# Editing a minibinder against an archaeal riboflavin kinase

The target was riboflavin kinase from an unclassified Candidatus Micrarchaeota.

Target sequence: MDEILLLLLSKRAHKEPLHATTRALAAELGISQQSFSRKAIGLVSCGYIKREGGAYLLTKKAIEEAKSLQKALSDSLFGGARLDFGGRVVRGLGQGKKFLSIPKYKKGVEKELGFSPFPGTLNVNIPPEEIELRLRLKSKNPIIIKGFVQKGKTYGPILAYPALIGECIRGAVIFPDRSVHGLSVMELIAPMDIKKKLRIRDGDSISFSVECEGC

Starting binder: QKISEALAKILKIYVKRFRKGGSKKFTKKQIKEVSKIIDFYIILNKVLNDDDEEIEEEAQKLKKEFIKFAR

In silico complex, binder last:
């Protein structure tokens, strides 16, 4: 990232026009005003900076590159952005079908995860060594599907993490407020019947991965 | 940008080697380089994410662990 863009970003020229003089900015970088002006003209031509009334403003292009860099450095610092799970499909108790048939939960999934859920969860029994990964995932910032009160009954929030299931299905891992399953069972949702799509049944092996910012 | 990708790649190599607990220690030059990249990340986070203290605290913790690993 160009040193001029970093200076302007540090002075918040992405949020409002920066009315600092070219001479002052060049002095902060330890370069001549002529050198700064030449580089700034190039950055304007490439669409990184706008000059408006003598002020400097960072463009959307510059902001998006800064965000991409921040994400790349975050991924490098905190390990892979992905947690990999594997396990065996187990028979559920039907609770996921009940929850996902409730219109307010279904609408919550649509709003927060961007898909209309198939009514049901796929339950996966993970091996003991993956329980630490589950606990680590649950400690990170989830997508929250809000709870509600309906007809005097309280429905708790559902924590969700987007997931790639079987390398091809974009769905989510969920943690309902009141799960009847132990720590070794993880619950998946998707826009279609996962068993039918992957041609699997109870007892079969399945893999899924969770994109986890800051993991 | 190619420069941005190079910084992230370098940082990934150092962090991966650090977390492996490898037999080879880091030189003073390598620790200085990693520290600068982490400081740069902290500045980006402050500017772009309105001072997300949890992320900054984790990055500072990792930086301190690298310094302890000096030759």
């Amino acid at each position: 990232m160009d040193e001029i863009l970093l200076l302007l970003l540090s002075k918040r020229a992405h949020k409002e026009p920066l009315h600092a003089t070219t001479r002052a900015l060049a002095a902060e970088l330890g370069i001549s005003q002529q050198s700064f002006s030449r580089k700034a003209i190039g950055l304007v031509s490439c669409g990184y900076i706008k000059r408006e009334g003598g002020a400097y403003l960072l463009t959307k292009k510059a902001i998006e590159e800064a965000k991409s860099l921040q994400k790349a450095l975050s991924d490098s610092l905190f390990g892979g952005a992905r947690l990999d799970f594997g396990g065996r499909v187990v028979r559920g108790l039907g609770q996921g079908k009940k929850f996902l048939s409730i219109p307010k939960y279904k609408k919550g999934v649509e709003k927060e995860l961007g898909f209309s859920p198939f009514p049901g969860t796929l339950n996966v029994n993970i091996p003991p060594e993956e329980i630490e990964l589950r606990l680590r995932l649950k400690s990170k910032n989830p997508i929250i599907i809000k709870g509600f009160v309906q007809k005097g009954k309280t429905y708790g929030p559902i924590l969700a993490y987007p997931a790639l299931i079987g390398e091809c299905i974009r769905g989510a891992v969920i943690f309902p407020d009141r799960s009847v399953h132990g720590l070794s069972v993880m619950e998946l949702i998707a826009p279609m019947d996962i068993k039918k799509k992957l041609r699997i049944r109870d007892g079969d092996s399945i893999s899924f991965s969770v994109e986890c910012e800051g993991c | 940008q190619k420069i941005s990708e190079a910084l992230a790649k370098i940082l990934k190599i150092y962090v991966k080697r650090f977390r492996k607990g490898g037999s080879k220690k880091f030189t003073k030059k390598q620790i200085k380089e990693v520290s600068k990249i982490i400081d740069f990340y902290i500045i980006l986070n402050k500017v772009l994410n309105d001072d997300d203290e949890e992320i900054e605290e984790e990055a500072q913790k990792l930086k301190k662990e690298f310094i302890k690993f000096a030759r």

Every structure here was computed, and every verdict on binding came from a prediction about the interface rather than a measurement.

## 1. I38T+Y41I

The I38T+Y41I mutant was predicted to bind far worse than the starting design, which remained the parent. On the binder's second helix, I38 had rested against target L77, while Y41 had spread across target Q70, L73, S74, L77 and F78. The mutant could not be placed reliably, so its contacts were unknown. Losing a broad ring and adding polarity probably suited this largely hydrophobic patch poorly, though the two effects could not be separated.

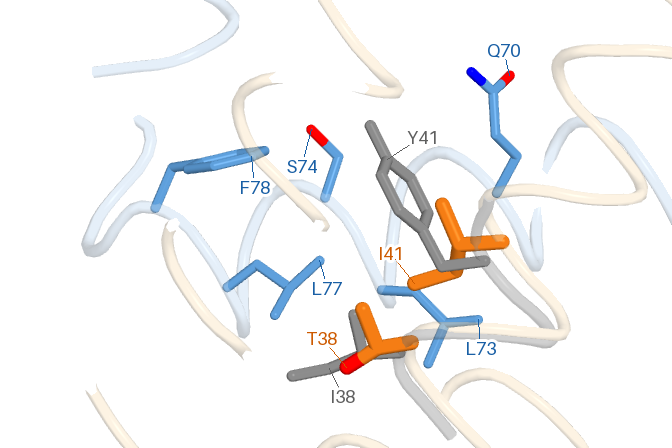
I38T+Y41I laid onto the parent's pose, with old side chains gray, new ones orange, and target Q70, L73, S74, L77 and F78 blue. The close-ups each come from a single predicted structure, whose polar contacts are dashed; only those that persist from model to model count as bonds in the text.

## 2. F40L

With F40L, the design was predicted to bind better, and it became the parent. F40, on helix 2, had touched target L6 and L69. Leucine kept both and also reached target L73. A branched aliphatic side chain may have fitted among these leucines more snugly than a flat ring, despite being smaller.

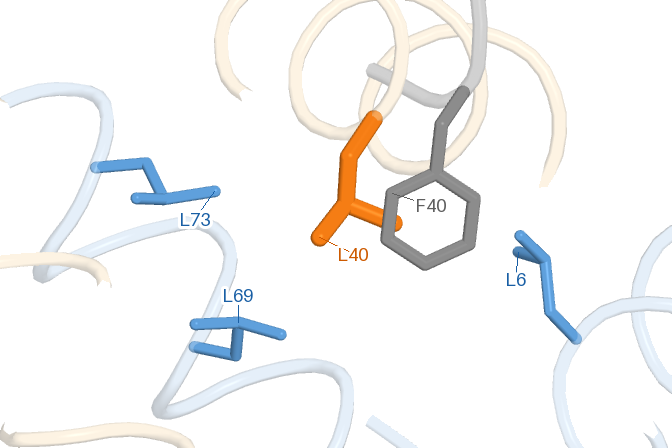
F40L with target L6, L69 and L73.

## 3. V47I+L48M

V47I+L48M was predicted to bind worse and was dropped. Near the end of helix 2, V47 had lain against target L9 and made a backbone hydrogen bond to target H14. Isoleucine kept L9 and added target S10, but lost that bond. L48 had covered target A66, K67 and Q70, of which methionine retained only K67. Both edits preserved hydrophobic character, so shape was the likelier problem, at either position or both.

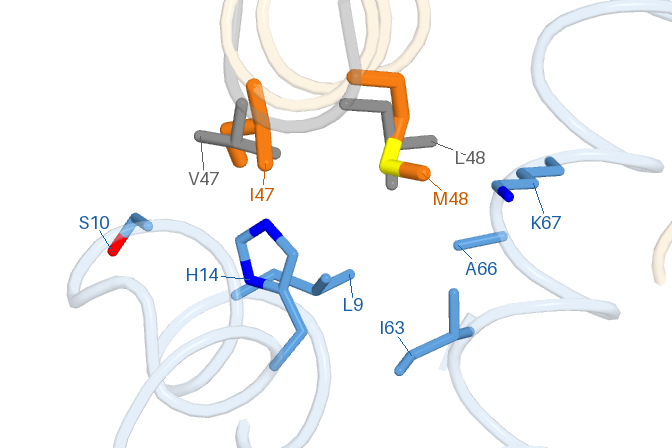
V47I+L48M with target L9, S10, H14, I63, A66 and K67, the parent laid onto the mutant's pose.

## 4. A8M

The A8M mutant was predicted to bind worse, so alanine stayed. On helix 1, A8 had touched target A72 and formed a backbone hydrogen bond to target S76. Methionine reached target A72 and L73 but gave up the bond. Elsewhere, binder L62 gained target L77, while binder S4, L11 and I55 lost target L69, L73 and F78, respectively. The longer side chain seemed to have shifted how the binder sat.

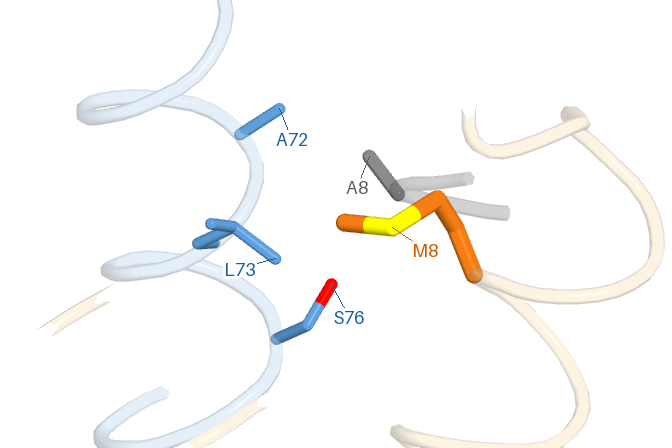
A8M with target A72, L73 and S76.

## 5. D51Y

D51Y was predicted to bind about as well as the parent and was not kept. Neither aspartate nor tyrosine at this binder loop position made lasting contact with the target, which probably explained why exchanging a charge for a ring mattered so little.

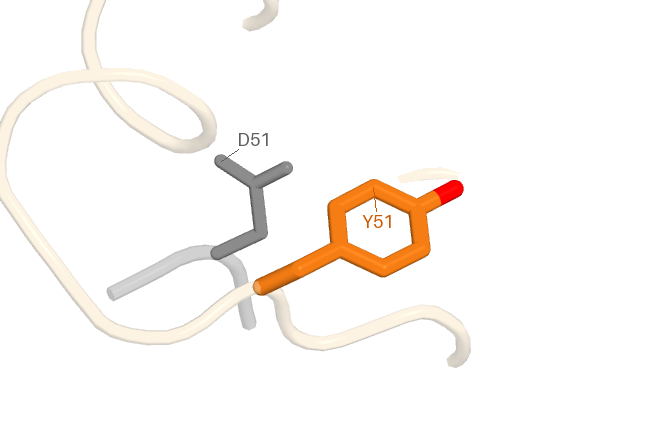
D51Y, with no target residue near enough to draw.

## 6. L7I

After L7I, predicted binding was essentially unchanged, and the parent stood. L7, on helix 1, had only grazed target L73, and isoleucine brushed target M1 and L73. Such marginal contact apparently made the branching of the side chain unimportant.

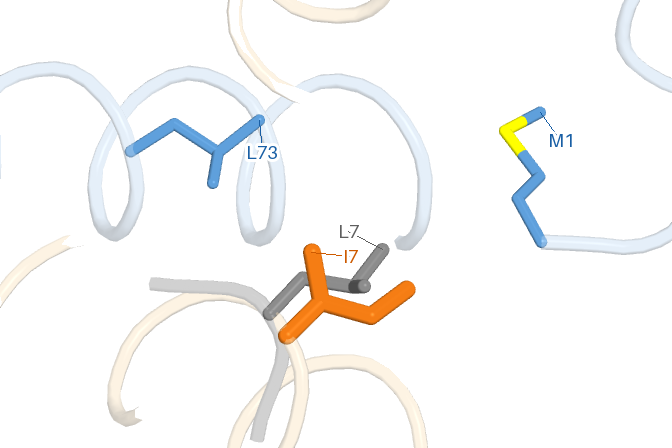
L7I with target M1 and L73.

## 7. L11I+K12L

The mutant carrying L11I+K12L was predicted to bind far worse and was discarded. L11, on helix 1, had leaned on target L73, S76 and L77, and isoleucine no longer reached L73. Binder K12 had lain against target S76, which leucine only skimmed. Binder I55 also lost target F78. Lysine's long hydrocarbon stem can provide packing, so a more hydrophobic replacement need not add contact. Either edit could have contributed to the loss.

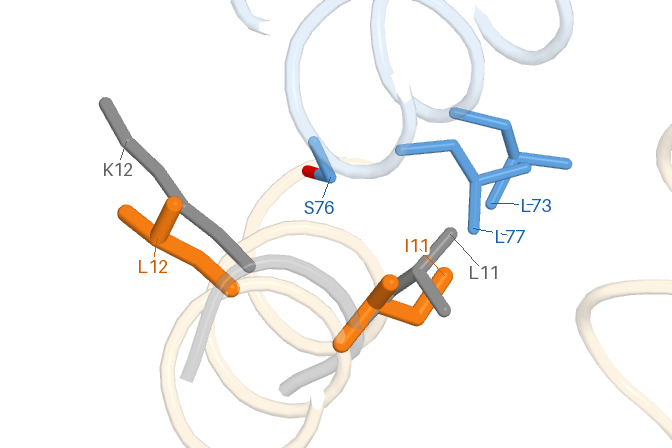
L11I+K12L with target L73, S76 and L77, the parent laid onto the mutant's pose.

## 8. Y41F+I43L

Y41F+I43L was predicted to bind better, and both helix 2 edits joined F40L in the parent. F41 kept the tyrosine's contacts with target Q70, L73, S74, L77 and F78, suggesting that the hydroxyl was dispensable. I43 had scarcely reached target L6, whereas L43 settled against target S10. Binder V47 also gained contact with target R12. The added packing offered a plausible explanation, but neither edit was tested alone.

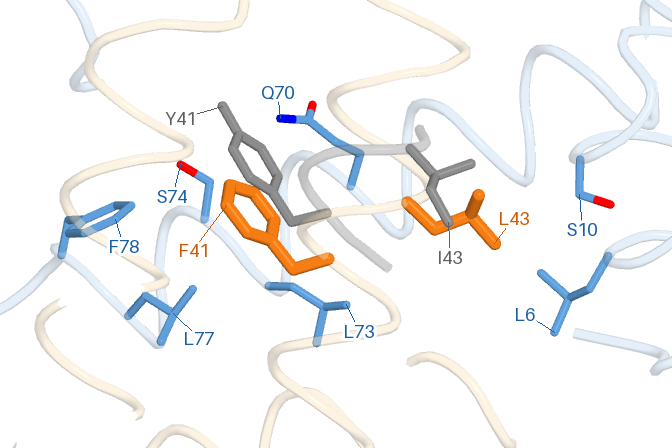
Y41F+I43L with target L6, S10, Q70, L73, S74, L77 and F78.

## 9. N45H

The N45H mutant was predicted to bind much like the parent, which kept its asparagine. In that parent, N45 on helix 2 only brushed target Q70. Histidine hydrogen-bonded to it, as did binder N49, and binder D50 gained a salt bridge with target R12. These additions may have brought little because polar groups must give up bonds to water in order to pair.

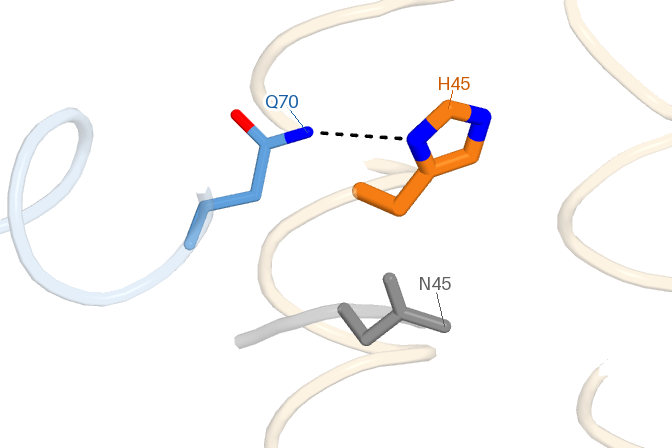
N45H with target Q70.

## 10. K12R

K12R left predicted binding about the same and was not carried forward. On binder helix 1, arginine rested against target S76 just as lysine had. Both have a long stem and a positive tip, and they appeared interchangeable here.

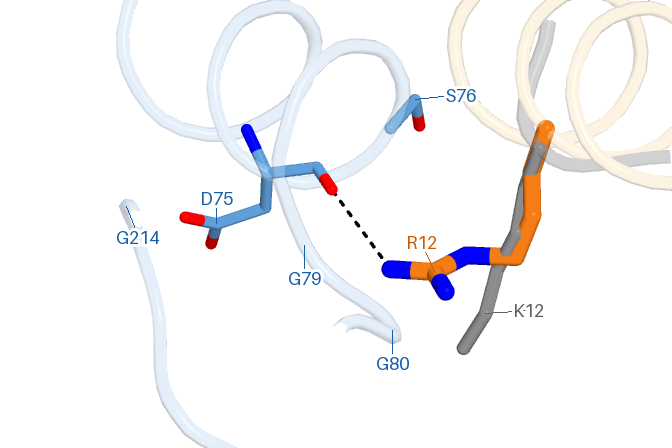
K12R with target D75, S76, G79, G80 and G214.

## 11. F41V

With F41V, the design was predicted to bind far worse, so phenylalanine stayed. Valine held on to target L73 and L77 but lost target Q70, S74 and F78. New contacts from binder L48 and N49 to target Q70, and from binder L62 to target L77, did not compensate. This single edit suggested that position 41 needed the reach of an aromatic ring, consistent with the earlier mutant containing Y41I.

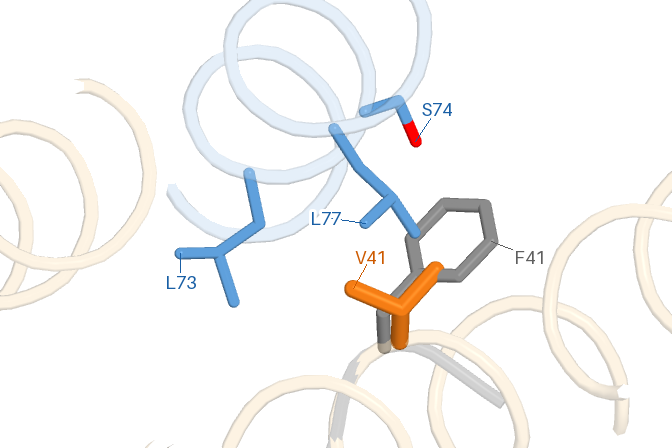
F41V with target L73, S74 and L77, the parent laid onto the mutant's pose.

## 12. E5Y+R17K

E5Y+R17K was predicted to bind neither appreciably better nor worse, and the parent was retained. Both positions lay on helix 1, and neither engaged the target consistently before or after editing. The interface probably had little dependence on these side chains.

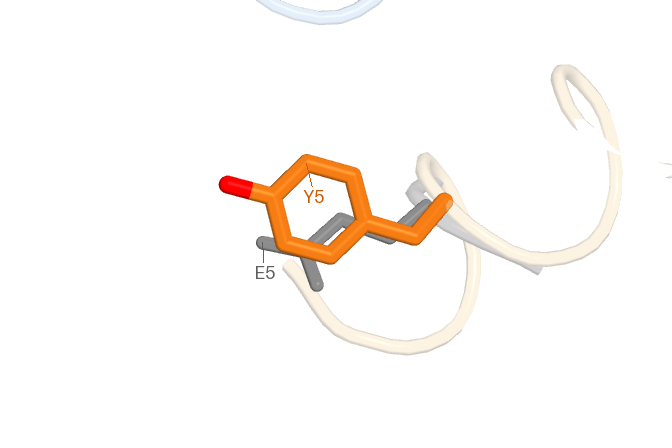
The E5Y edit, with no target residue close enough to show.

## 13. L11I

On its own, L11I was predicted to bind worse and was set aside. Leucine had contacted target L73, S76 and L77, while isoleucine kept only L77. Branching nearer the backbone probably placed its bulk less usefully against the target helix. The larger loss with L11I+K12L hinted that K12L had carried a cost too, although the parents differed.

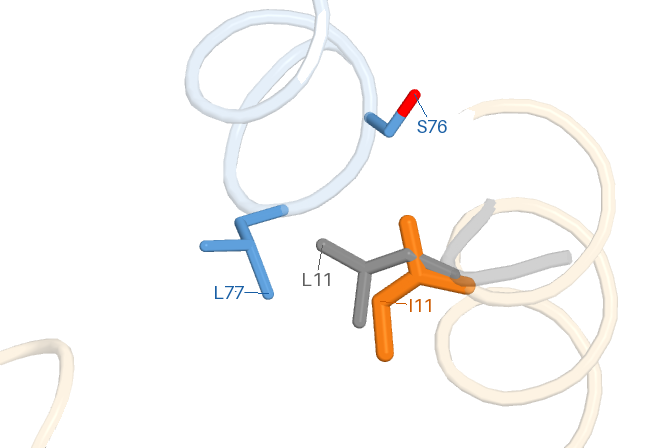
L11I with target S76 and L77, the parent laid onto the mutant's pose.

## 14. V15A

The V15A mutant was predicted to bind better and became the parent. V15, on helix 1, had touched target L77, whereas alanine made no lasting contact. Its neighbours gained instead: binder Y14 packed against target L77 and hydrogen-bonded to that residue's backbone, and binder R19 bonded to the backbone of target F78. Earlier in the helix, binder S4 lost target L69, and binder A8 lost target A72 and S76. The smaller side chain may have let helix 1 settle differently, trading contacts near its start for more useful ones farther along.

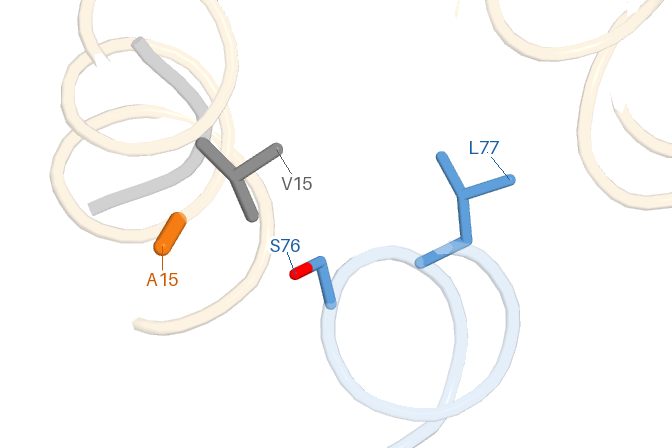
V15A with target S76 and L77.

## 15. I37A

I37A was predicted to bind far worse and was rejected. I37, on helix 2, had pressed against target L77, while alanine merely grazed target L73. Binder Y14 lost both its packing and its hydrogen bond with target L77. Binder L11 and R19 gained contacts with that residue, and binder L40 with target L69, without rescuing the mutant. The isoleucine's bulk may have both covered target L77 and supported the arrangement that brought Y14 to it.

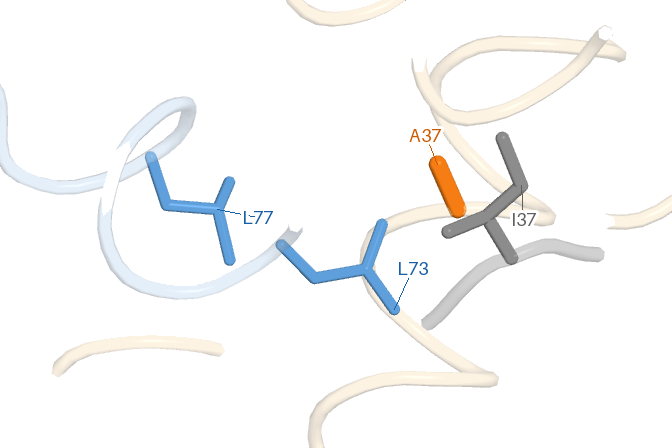
I37A with target L73 and L77.

## 16. L11Q+N45S

The pair L11Q+N45S was predicted to bind worse, leaving the parent unchanged. Q11 preserved leucine's packing against target S76 and added a hydrogen bond to it. S45 bonded to target Q70, as N45 did in this parent, and binder N49 gained a bond there too. The contacts did not explain the loss. Placing a polar amide near the target's leucines might have been costly, but that edit was not isolated.

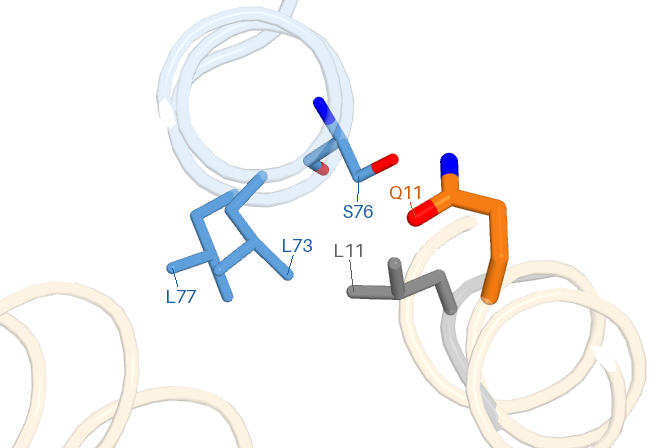
The L11Q edit with target L73, S76 and L77.

## 17. F18L+E58Y

With F18L+E58Y, the design was predicted to bind far worse, and neither edit was kept. Position 18, on helix 1, had no persistent target contact in either form. On helix 3, E58 had only skimmed target F78, whereas tyrosine lay against target F78, E132 and L135. Meanwhile, binder Y14 lost its packing and hydrogen bond with target L77, and binder R19 lost its bond to the backbone of target F78. Those losses plausibly outweighed the new packing.

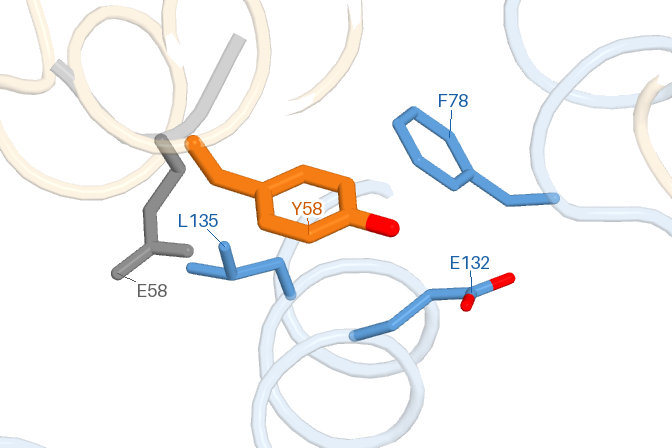
The E58Y edit with target F78, E132 and L135, the parent laid onto the mutant's pose.

## 18. E58Y

E58Y alone was predicted to bind far worse and was dropped, showing that a large loss did not require F18L. Tyrosine contacted target F78 and R136, and binder R19 again lost its hydrogen bond to the backbone of target F78. Since both E58Y mutants lacked that bond, the bulky ring may have disturbed the fit around the end of the target helix. Removing the negative charge could also have mattered.

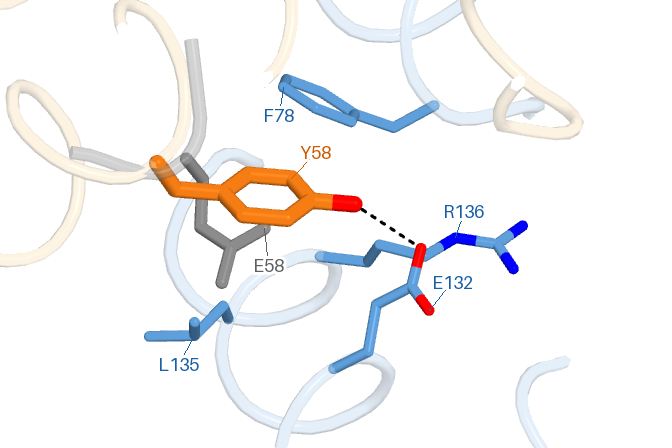
E58Y with target F78, E132, L135 and R136, the parent laid onto the mutant's pose.

## The final design

The best design was mutant 14, carrying V15A+F40L+Y41F+I43L. It was predicted to bind far better than the starting design, and its interface was modelled with confidence.

Final binder: QKISEALAKILKIYAKRFRKGGSKKFTKKQIKEVSKIIDLFILLNKVLNDDDEEIEEEAQKLKKEFIKFAR

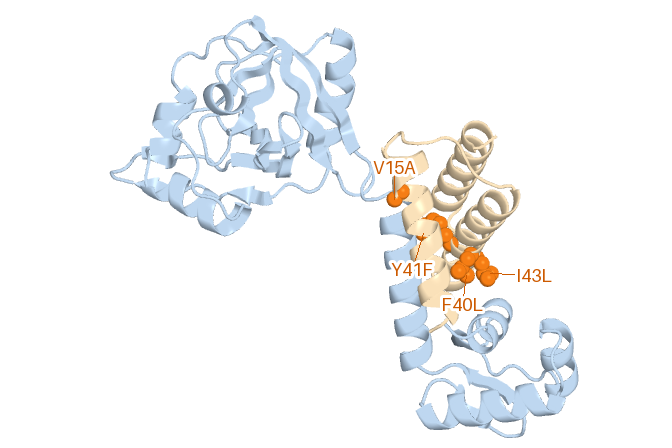
The whole final complex, with the target pale blue, the binder pale orange, and the side chains changed by V15A+F40L+Y41F+I43L as orange spheres.

## What this target wants from a binder

The predictions favored well-fitted hydrophobic packing along the target helix from A66 to F78, especially around L73, L77 and F78. Binder helix 2 supplied most of it, with an aromatic ring at 41, leucine over phenylalanine at 40, and a substantial aliphatic side chain at 37. Binder L43, V47 and L48 were also favored, on evidence from paired edits only. Binder I38, L44 and L62 added packing in the final model, while binder N45 and D50 made polar contacts with target Q70 and K15, respectively.

On helix 1, the predictions favored alanine at 8 and 15, leucine at 11, and either lysine or arginine at 12. The small residue at 15 appeared to let binder Y14 and R19 hydrogen-bond to the backbone of target L77 and F78.

The changes to avoid, by these predictions, were shrinking binder positions 37 or 41, lengthening 8, branching 11 nearer the backbone, and placing tyrosine at 58. Edits at the peripheral binder positions 5, 7, 17 and 51 made little difference, as did extra hydrogen bonds to target Q70. A new contact was best judged alongside whatever the rest of the interface gave up for it.